# Editing a nanobody against a Parasphingorhabdus nucleotidyltransferase family protein

The target, a nucleotidyltransferase family protein from Parasphingorhabdus: MNESFGIMLALLAAGQSSRFGDKDKLSALLGDKMLGLYAADAASDLPFARKLVIGSPAHDCAPQWGALGYQMIANEAAAQGQATSVRLAAAQAIASGASALCIMLADMPFVTNGHIGRLIAAFEQEGGTRTIASARHEQPMPPAIFPSGALETLLDLTGDAGARKLLGDALLIAGSDQLLTDIDTPEDLADANRNFKQSK

The starting nanobody, numbered sequentially along its chain: EVQLQASGGGLVQPGGSLRLSCAASGIISRIVEMSWYRQAPGKQREVVATITKPGLTLYQDSVEGRFTISRDMAKNTVYLQMNSLKPEDTAVYFCNAAVSGSRLRFYWGQGTQVTVSS

Predicted complex (target, then binder):
Amino acid sequence: MNESFGIMLALLAAGQSSRFGDKDKLSALLGDKMLGLYAADAASDLPFARKLVIGSPAHDCAPQWGALGYQMIANEAAAQGQATSVRLAAAQAIASGASALCIMLADMPFVTNGHIGRLIAAFEQEGGTRTIASARHEQPMPPAIFPSGALETLLDLTGDAGARKLLGDALLIAGSDQLLTDIDTPEDLADANRNFKQSK
Amino acid sequence: EVQLQASGGGLVQPGGSLRLSCAASGIISRIVEMSWYRQAPGKQREVVATITKPGLTLYQDSVEGRFTISRDMAKNTVYLQMNSLKPEDTAVYFCNAAVSGSRLRFYWGQGTQVTVSS
């Protein structure tokens, strides 16, 4: 057991909201809080060596991301797709000598502290050398932890085959449909708000 | 460091209700999430319901609308209200706490049997 696994967290928040119309989806409200803050809150108290948000420093969530200990990293190539954010995160992890990179998506608001913690625990139990991925119905997906040995593959990510190979060898940590839901459209957000449950 | 005491299981007819309780003691200020898991004979242990520290609740698809997780902060106790029980809900139920620290740790309560049958 040790804290020497220096895992860098990258929360991807640079995606375009093309299926969300003219509005930025991460600034839209889920309950009484902006959508983009839920995943950041869930991960904020976990033992990451560094926490990054890949997104615009001018984003409405940026002050709160900063208050939660995230460093903003702008992605000037965000319009070219999510792979550009993954490559940027990998470059940051390599440059800082991180032992691993955990990738999370800001539009997955229901990922919990416990789920992320299970990914970290599995990563450490596997000796820090194996990709650990969340899974819905056995389909691997973010959040995922990539060991340092996988970072060059992420850095060169340009096609589906490379990503599929990295995730195909992953140890899977199952999550429910609800936990691993992403919000892509206004209808998704409306559905999430109708079903939003928060106990006092 | 954290001890979990689960109770409230039993035998009930289909359509009936049960309420499980899980009392937490020890260093509880660092609990970030509590969950109920269940394990049917021959099956993997699976999460049923979760409540996070700020109060977000999440449910497995098969129990959504029938089960409700709740808490009493004064008693450090989490509850699972199980309504409209079905034979497929028969399992040993476990409570689990995720505890923050230098790393996240998981603590398990003793299992409590729920049987939904004649």

All structures and binding effects described here were computed, and none was measured.

## 1. G55→R + L58→Y

In the nanobody's CDR2, G55 made a backbone hydrogen bond with target S199, while L58 rested against target F110, T112, Q178 and L179.

Computed binding fell sharply, with no reliable pose. Either larger side chain may have crowded the interface, and the starting design remained the template for further replacements.

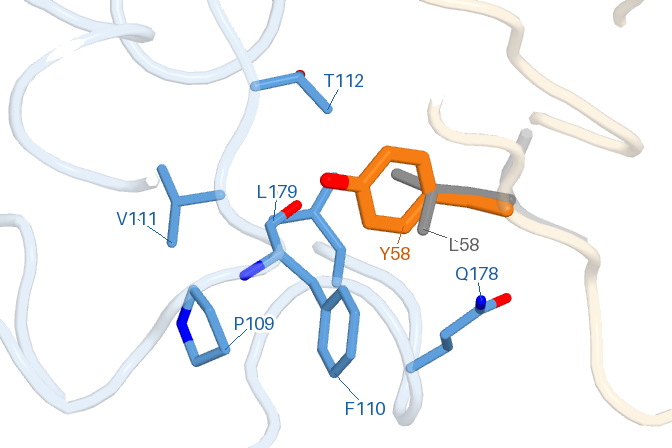
L58→Y near target F110, T112, Q178 and L179, with the old side chain gray, the new one orange and target residues blue. Here and below, any dashes link polar atoms that lie close in one sampled model; the text goes by what most predictions agree on, which may be fewer bonds.

## 2. E33→D + G55→A

E33, in CDR1, hydrogen-bonded to target T112 and the G114 backbone and formed a salt bridge with R118. Binder G55 bonded to target S199.

The calculation disfavored this candidate and could not place it confidently. Aspartate may be too short to reach glutamate's partners, or position 55 may need glycine's flexibility.

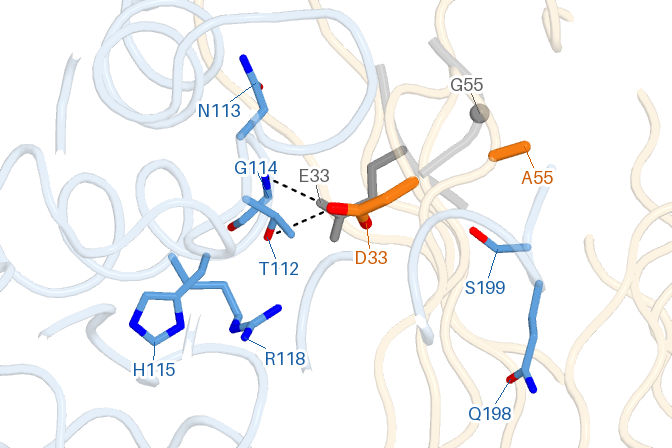
E33→D and G55→A with target T112, G114, R118 and S199.

## 3. I51→N + F106→Y

I51, in CDR2, grazed target S199. F106, in CDR3, lay against G117 and R118 on a target helix.

This pair was predicted to diminish binding greatly, and its pose was uncertain. Position 51 usually supports a nanobody's core, where polar asparagine might fit poorly, but tyrosine's added hydroxyl could also be responsible.

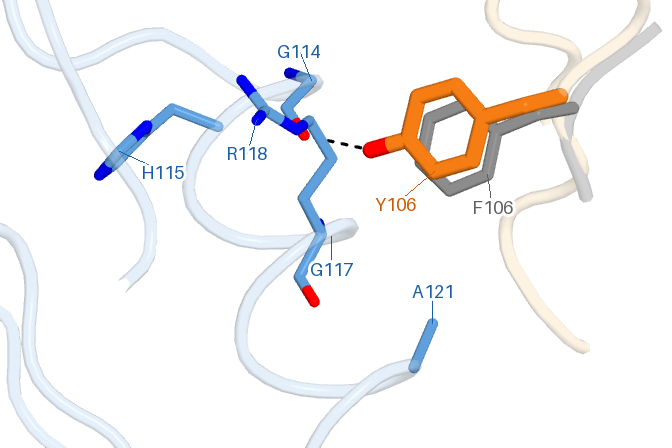
F106→Y beside target G114, G117, R118 and A121.

## 4. T57→W + S102→N

Both residues were peripheral: CDR2's T57 brushed target Q178, K197 and S199, and CDR3's S102 brushed target P47.

By the model, the candidate was less likely to bind. No dependable pose emerged, and such light contacts explain little, though tryptophan may be too bulky here.

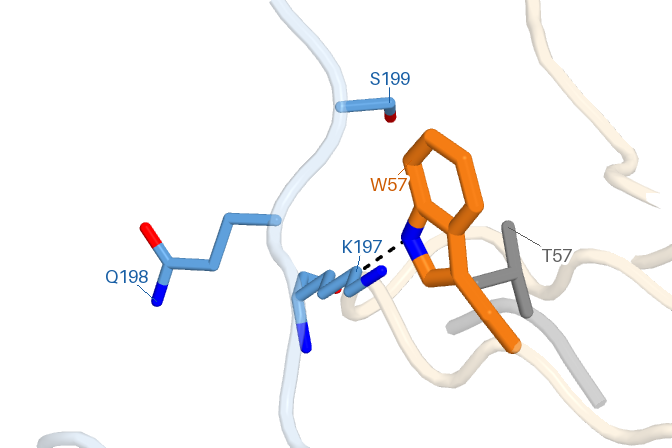
T57→W near target K197, Q198 and S199.

## 5. E33→S + S102→V

Binder E33 engaged target T112, G114 and R118, whereas binder S102 only skimmed target P47.

Computed binding went down, and the placement was unreliable. Serine lacks glutamate's reach and charge, a plausible cause that cannot be separated from the valine's effect.

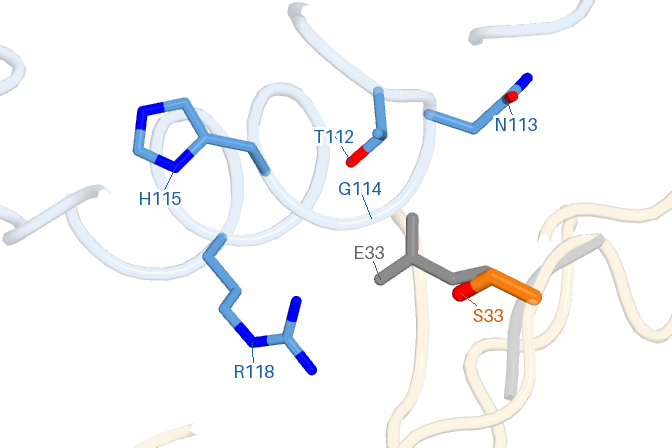
E33→S laid onto the template's pose, near target T112, G114 and R118.

## 6. G55→I + Y59→Q

Both CDR2 residues hydrogen-bonded through their backbones, G55 to target S199 and Y59 to target Q178.

The calculation disfavored the pair and left its position unresolved. Arginine, alanine and isoleucine at 55 had now all accompanied predicted losses, suggesting that this turn prefers glycine, although none was tested alone.

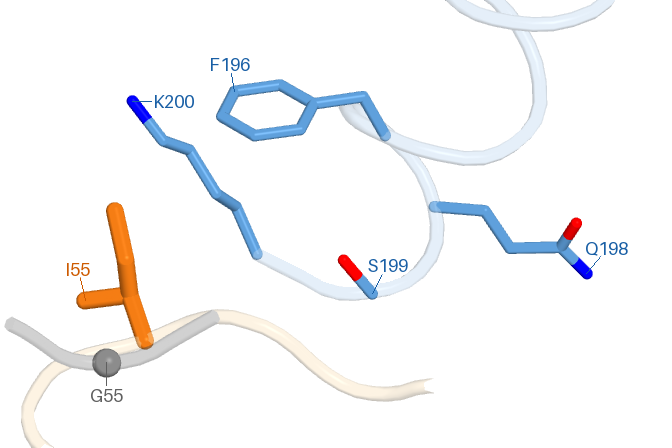
G55→I near target F196, Q198, S199 and K200.

## 7. I28→T + R103→K

I28, in CDR1, had no lasting target contact. R103, in CDR3, formed a salt bridge with target E124.

Computed binding rose substantially, and this candidate became the template. K103 kept the salt bridge, and T28 made no stable contact. Elsewhere, binder V47 settled against target G175 and S176, and Y59 gained a backbone-to-backbone hydrogen bond with target Q178. Binder V32 and T52 lost their packing on target N113 and T112, respectively. A subtle reseating may explain the gain, but neither replacement can claim it alone.

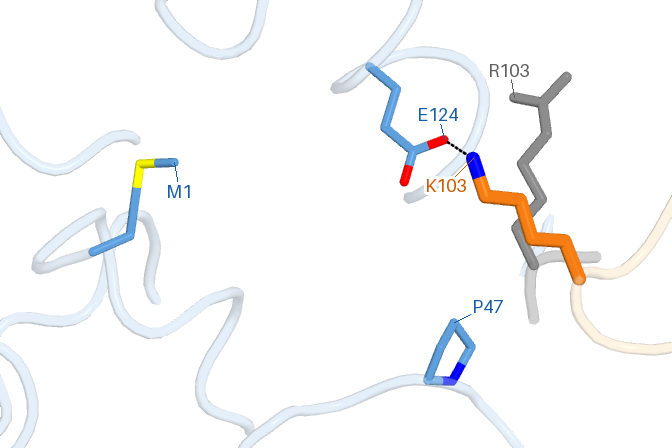
R103→K with target M1, P47 and E124.

## 8. R30→E + R105→S

Neither R30 in CDR1 nor R105 in CDR3 touched the target consistently.

Replacing them was predicted to boost binding, so both changes joined the template. The new residues also lacked steady contacts, though binder T52 regained its packing on target T112. Reduced positive charge may suit a surface bearing target R118 and R136, but direct contacts do not establish the cause.

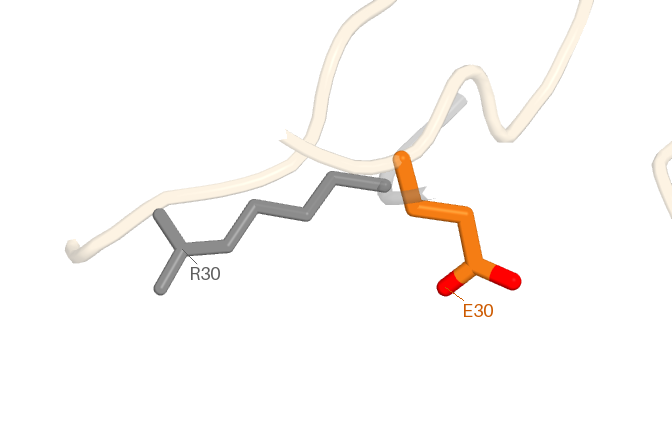
R30→E, with no target residue close enough to be drawn.

## 9. Y59→N + F106→S

Binder Y59 packed against target Q178 and hydrogen-bonded to it through the backbone. Binder F106 covered target G117 and R118.

The model judged this candidate less likely to bind. N59 only grazed target S176 and Q178, and S106 had no stable contact. The pose shifted, with binder E33 trading its bond to target T112 for one to the N113 backbone. Losing the aromatic rings probably weakened packing on both patches.

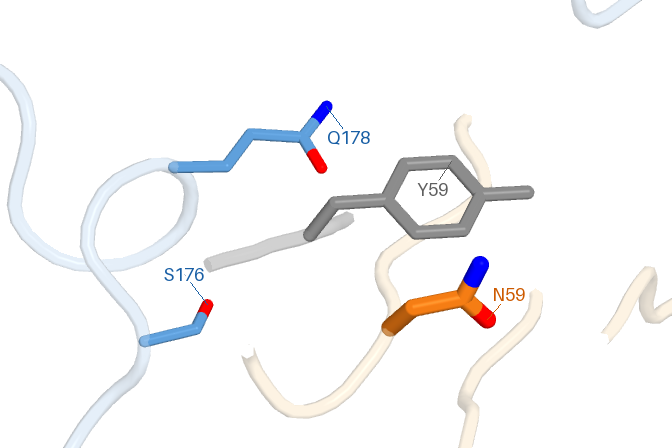
Y59→N beside target S176 and Q178.

## 10. S35→G + L104→A

S35, at the end of CDR1, made no persistent contact. CDR3's L104 leaned on target L46 and N113.

Computed binding dropped steeply, and no convincing pose remained. Alanine offers less hydrophobic surface, while glycine could loosen the nanobody strand carrying position 35. Either might have contributed.

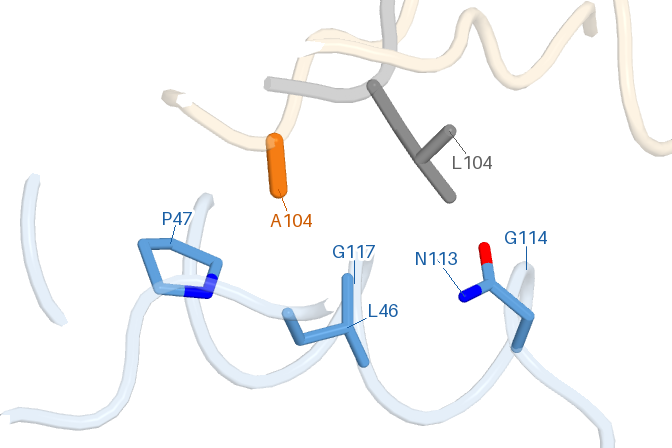
L104→A near target L46, P47, N113 and G117.

## 11. E33→H + T57→H

In this template, E33 hydrogen-bonded to target T112 and G114 and packed against the latter. Binder T57 lightly touched target Q178 and S199.

The calculation strongly disfavored the histidines, leaving the pose uncertain. Like aspartate and serine, histidine at 33 may be unable to reproduce glutamate's bonding geometry, though H57 could share the blame.

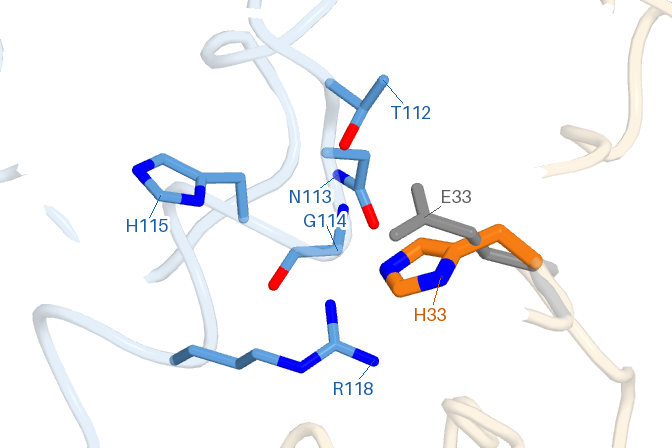
E33→H laid onto the template's pose, near target T112, N113 and G114.

## 12. T52→I + L58→A

In CDR2, T52 sat against target T112, and L58 against target F110, Q178 and L179.

A large loss of binding was predicted, without a trustworthy pose. Isoleucine adds bulk and removes a hydroxyl, while alanine probably leaves a gap beside the target's hydrophobic residues.

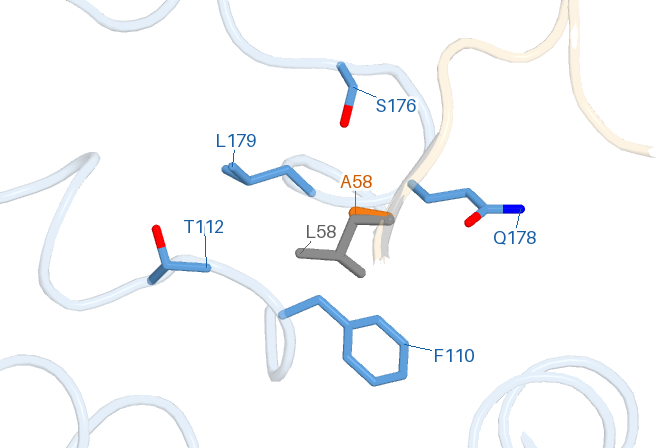
L58→A laid onto the template's pose, near target F110, Q178 and L179.

## 13. L58→A + Y59→F

Binder L58 contacted target F110, Q178 and L179, while neighboring Y59 bonded to and packed on Q178.

Computed binding went down. F59 preserved tyrosine's contacts, but A58 no longer reached target F110, the likelier cause. This milder result with the same alanine suggests that T52→I added to the previous candidate's loss.

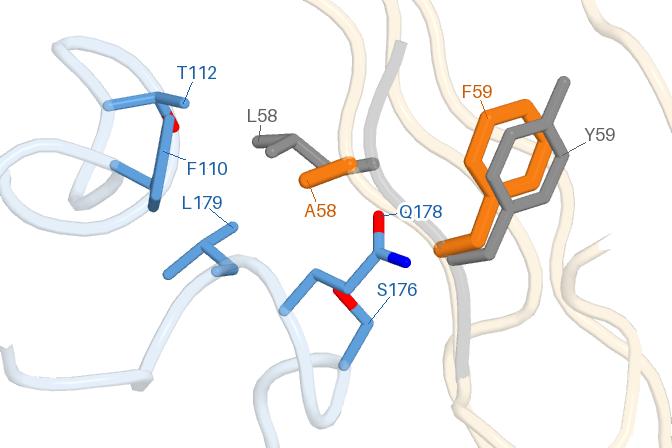
L58→A and Y59→F with target F110, Q178 and L179.

## 14. L58→I + L104→E

Binder L58 lay on target F110, Q178 and L179, and binder L104 on target L46 and N113.

Predicted binding was essentially unchanged, and the template stayed. I58 kept leucine's partners and added target T112, whereas E104 lost steady contact and the pose shifted. Either L104 is dispensable or isoleucine offset its loss. That casts some suspicion on S35→G in candidate 10.

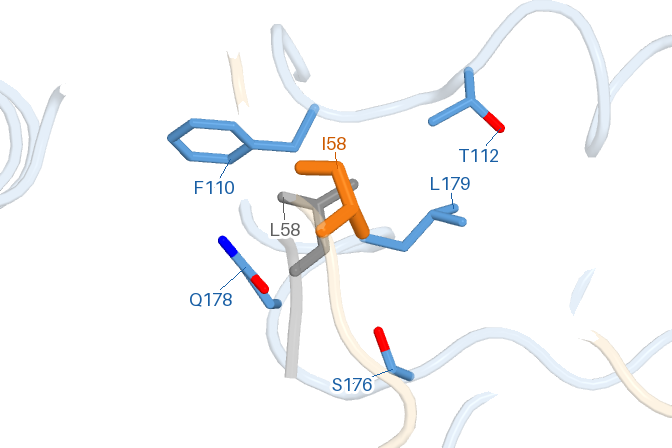
L58→I among target F110, T112, Q178 and L179.

## 15. L58→M + F106→E

Binder L58 nestled against target F110, Q178 and L179, and binder F106 against target G117 and R118.

By the model, this candidate was far less likely to bind. In a shifted pose, M58 touched target F110, T112 and Q178 but missed L179. E106 made no lasting contact despite its opposite charge to target R118, suggesting that this spot rewards packing over charge.

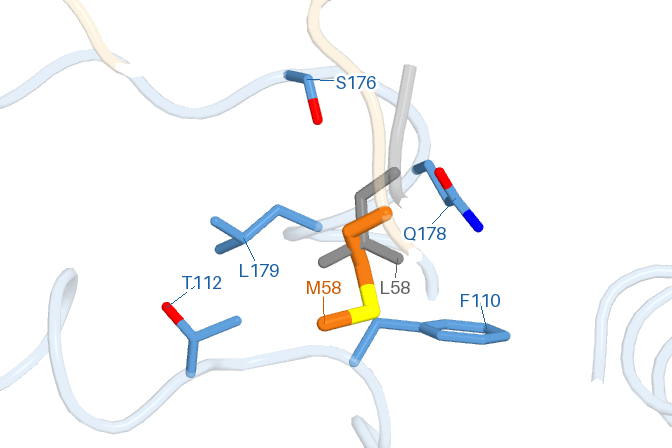
L58→M among target F110, T112, Q178 and L179.

## What the predictions favor

Candidate 8 was best overall, carrying I28→T + R30→E + R103→K + R105→S. Its computed binding was far above the starting design's, with a confidently modelled interface.

Its sequence: EVQLQASGGGLVQPGGSLRLSCAASGITSEIVEMSWYRQAPGKQREVVATITKPGLTLYQDSVEGRFTISRDMAKNTVYLQMNSLKPEDTAVYFCNAAVSGSKLSFYWGQGTQVTVSS

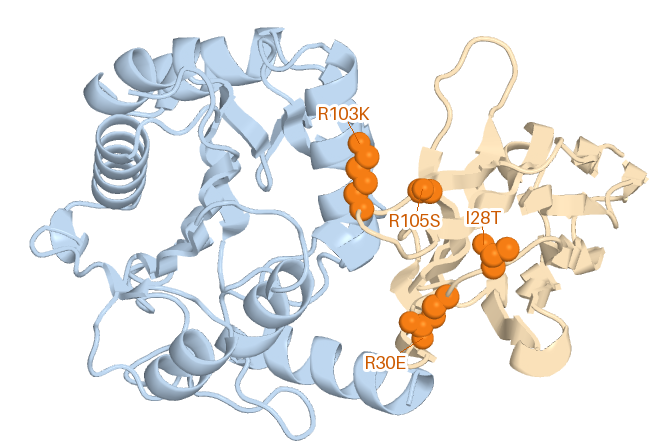
The final complex, with the target pale blue, the binder pale orange and side chains that differ from the start as orange spheres.

The predictions favor hydrophobic side chains at binder 56 and 58, covering target F110, F196 and L179, with leucine or possibly isoleucine at 58. Next door, an aromatic residue at 59 suits target Q178. Binder V47 packs on target G175 and S176, Q60 bonds to target D177, and D61 pairs with target R136.

Along the target's T112 to E124 stretch, the model favors glutamate at binder 33, threonine at 52, phenylalanine at 106 and a positive residue at 103, with lysine in the best design. Binder Y37 and N96 supply hydrogen bonds to target R118.

Since replacements came in pairs, the cautions are inferences: avoid replacing binder E33, G55 or F106, shrinking L58, or adding bulk at 52 or 57. The predicted gains came from preserving these residues while making a conservative swap at 103 and changing loop positions that lacked steady target contact.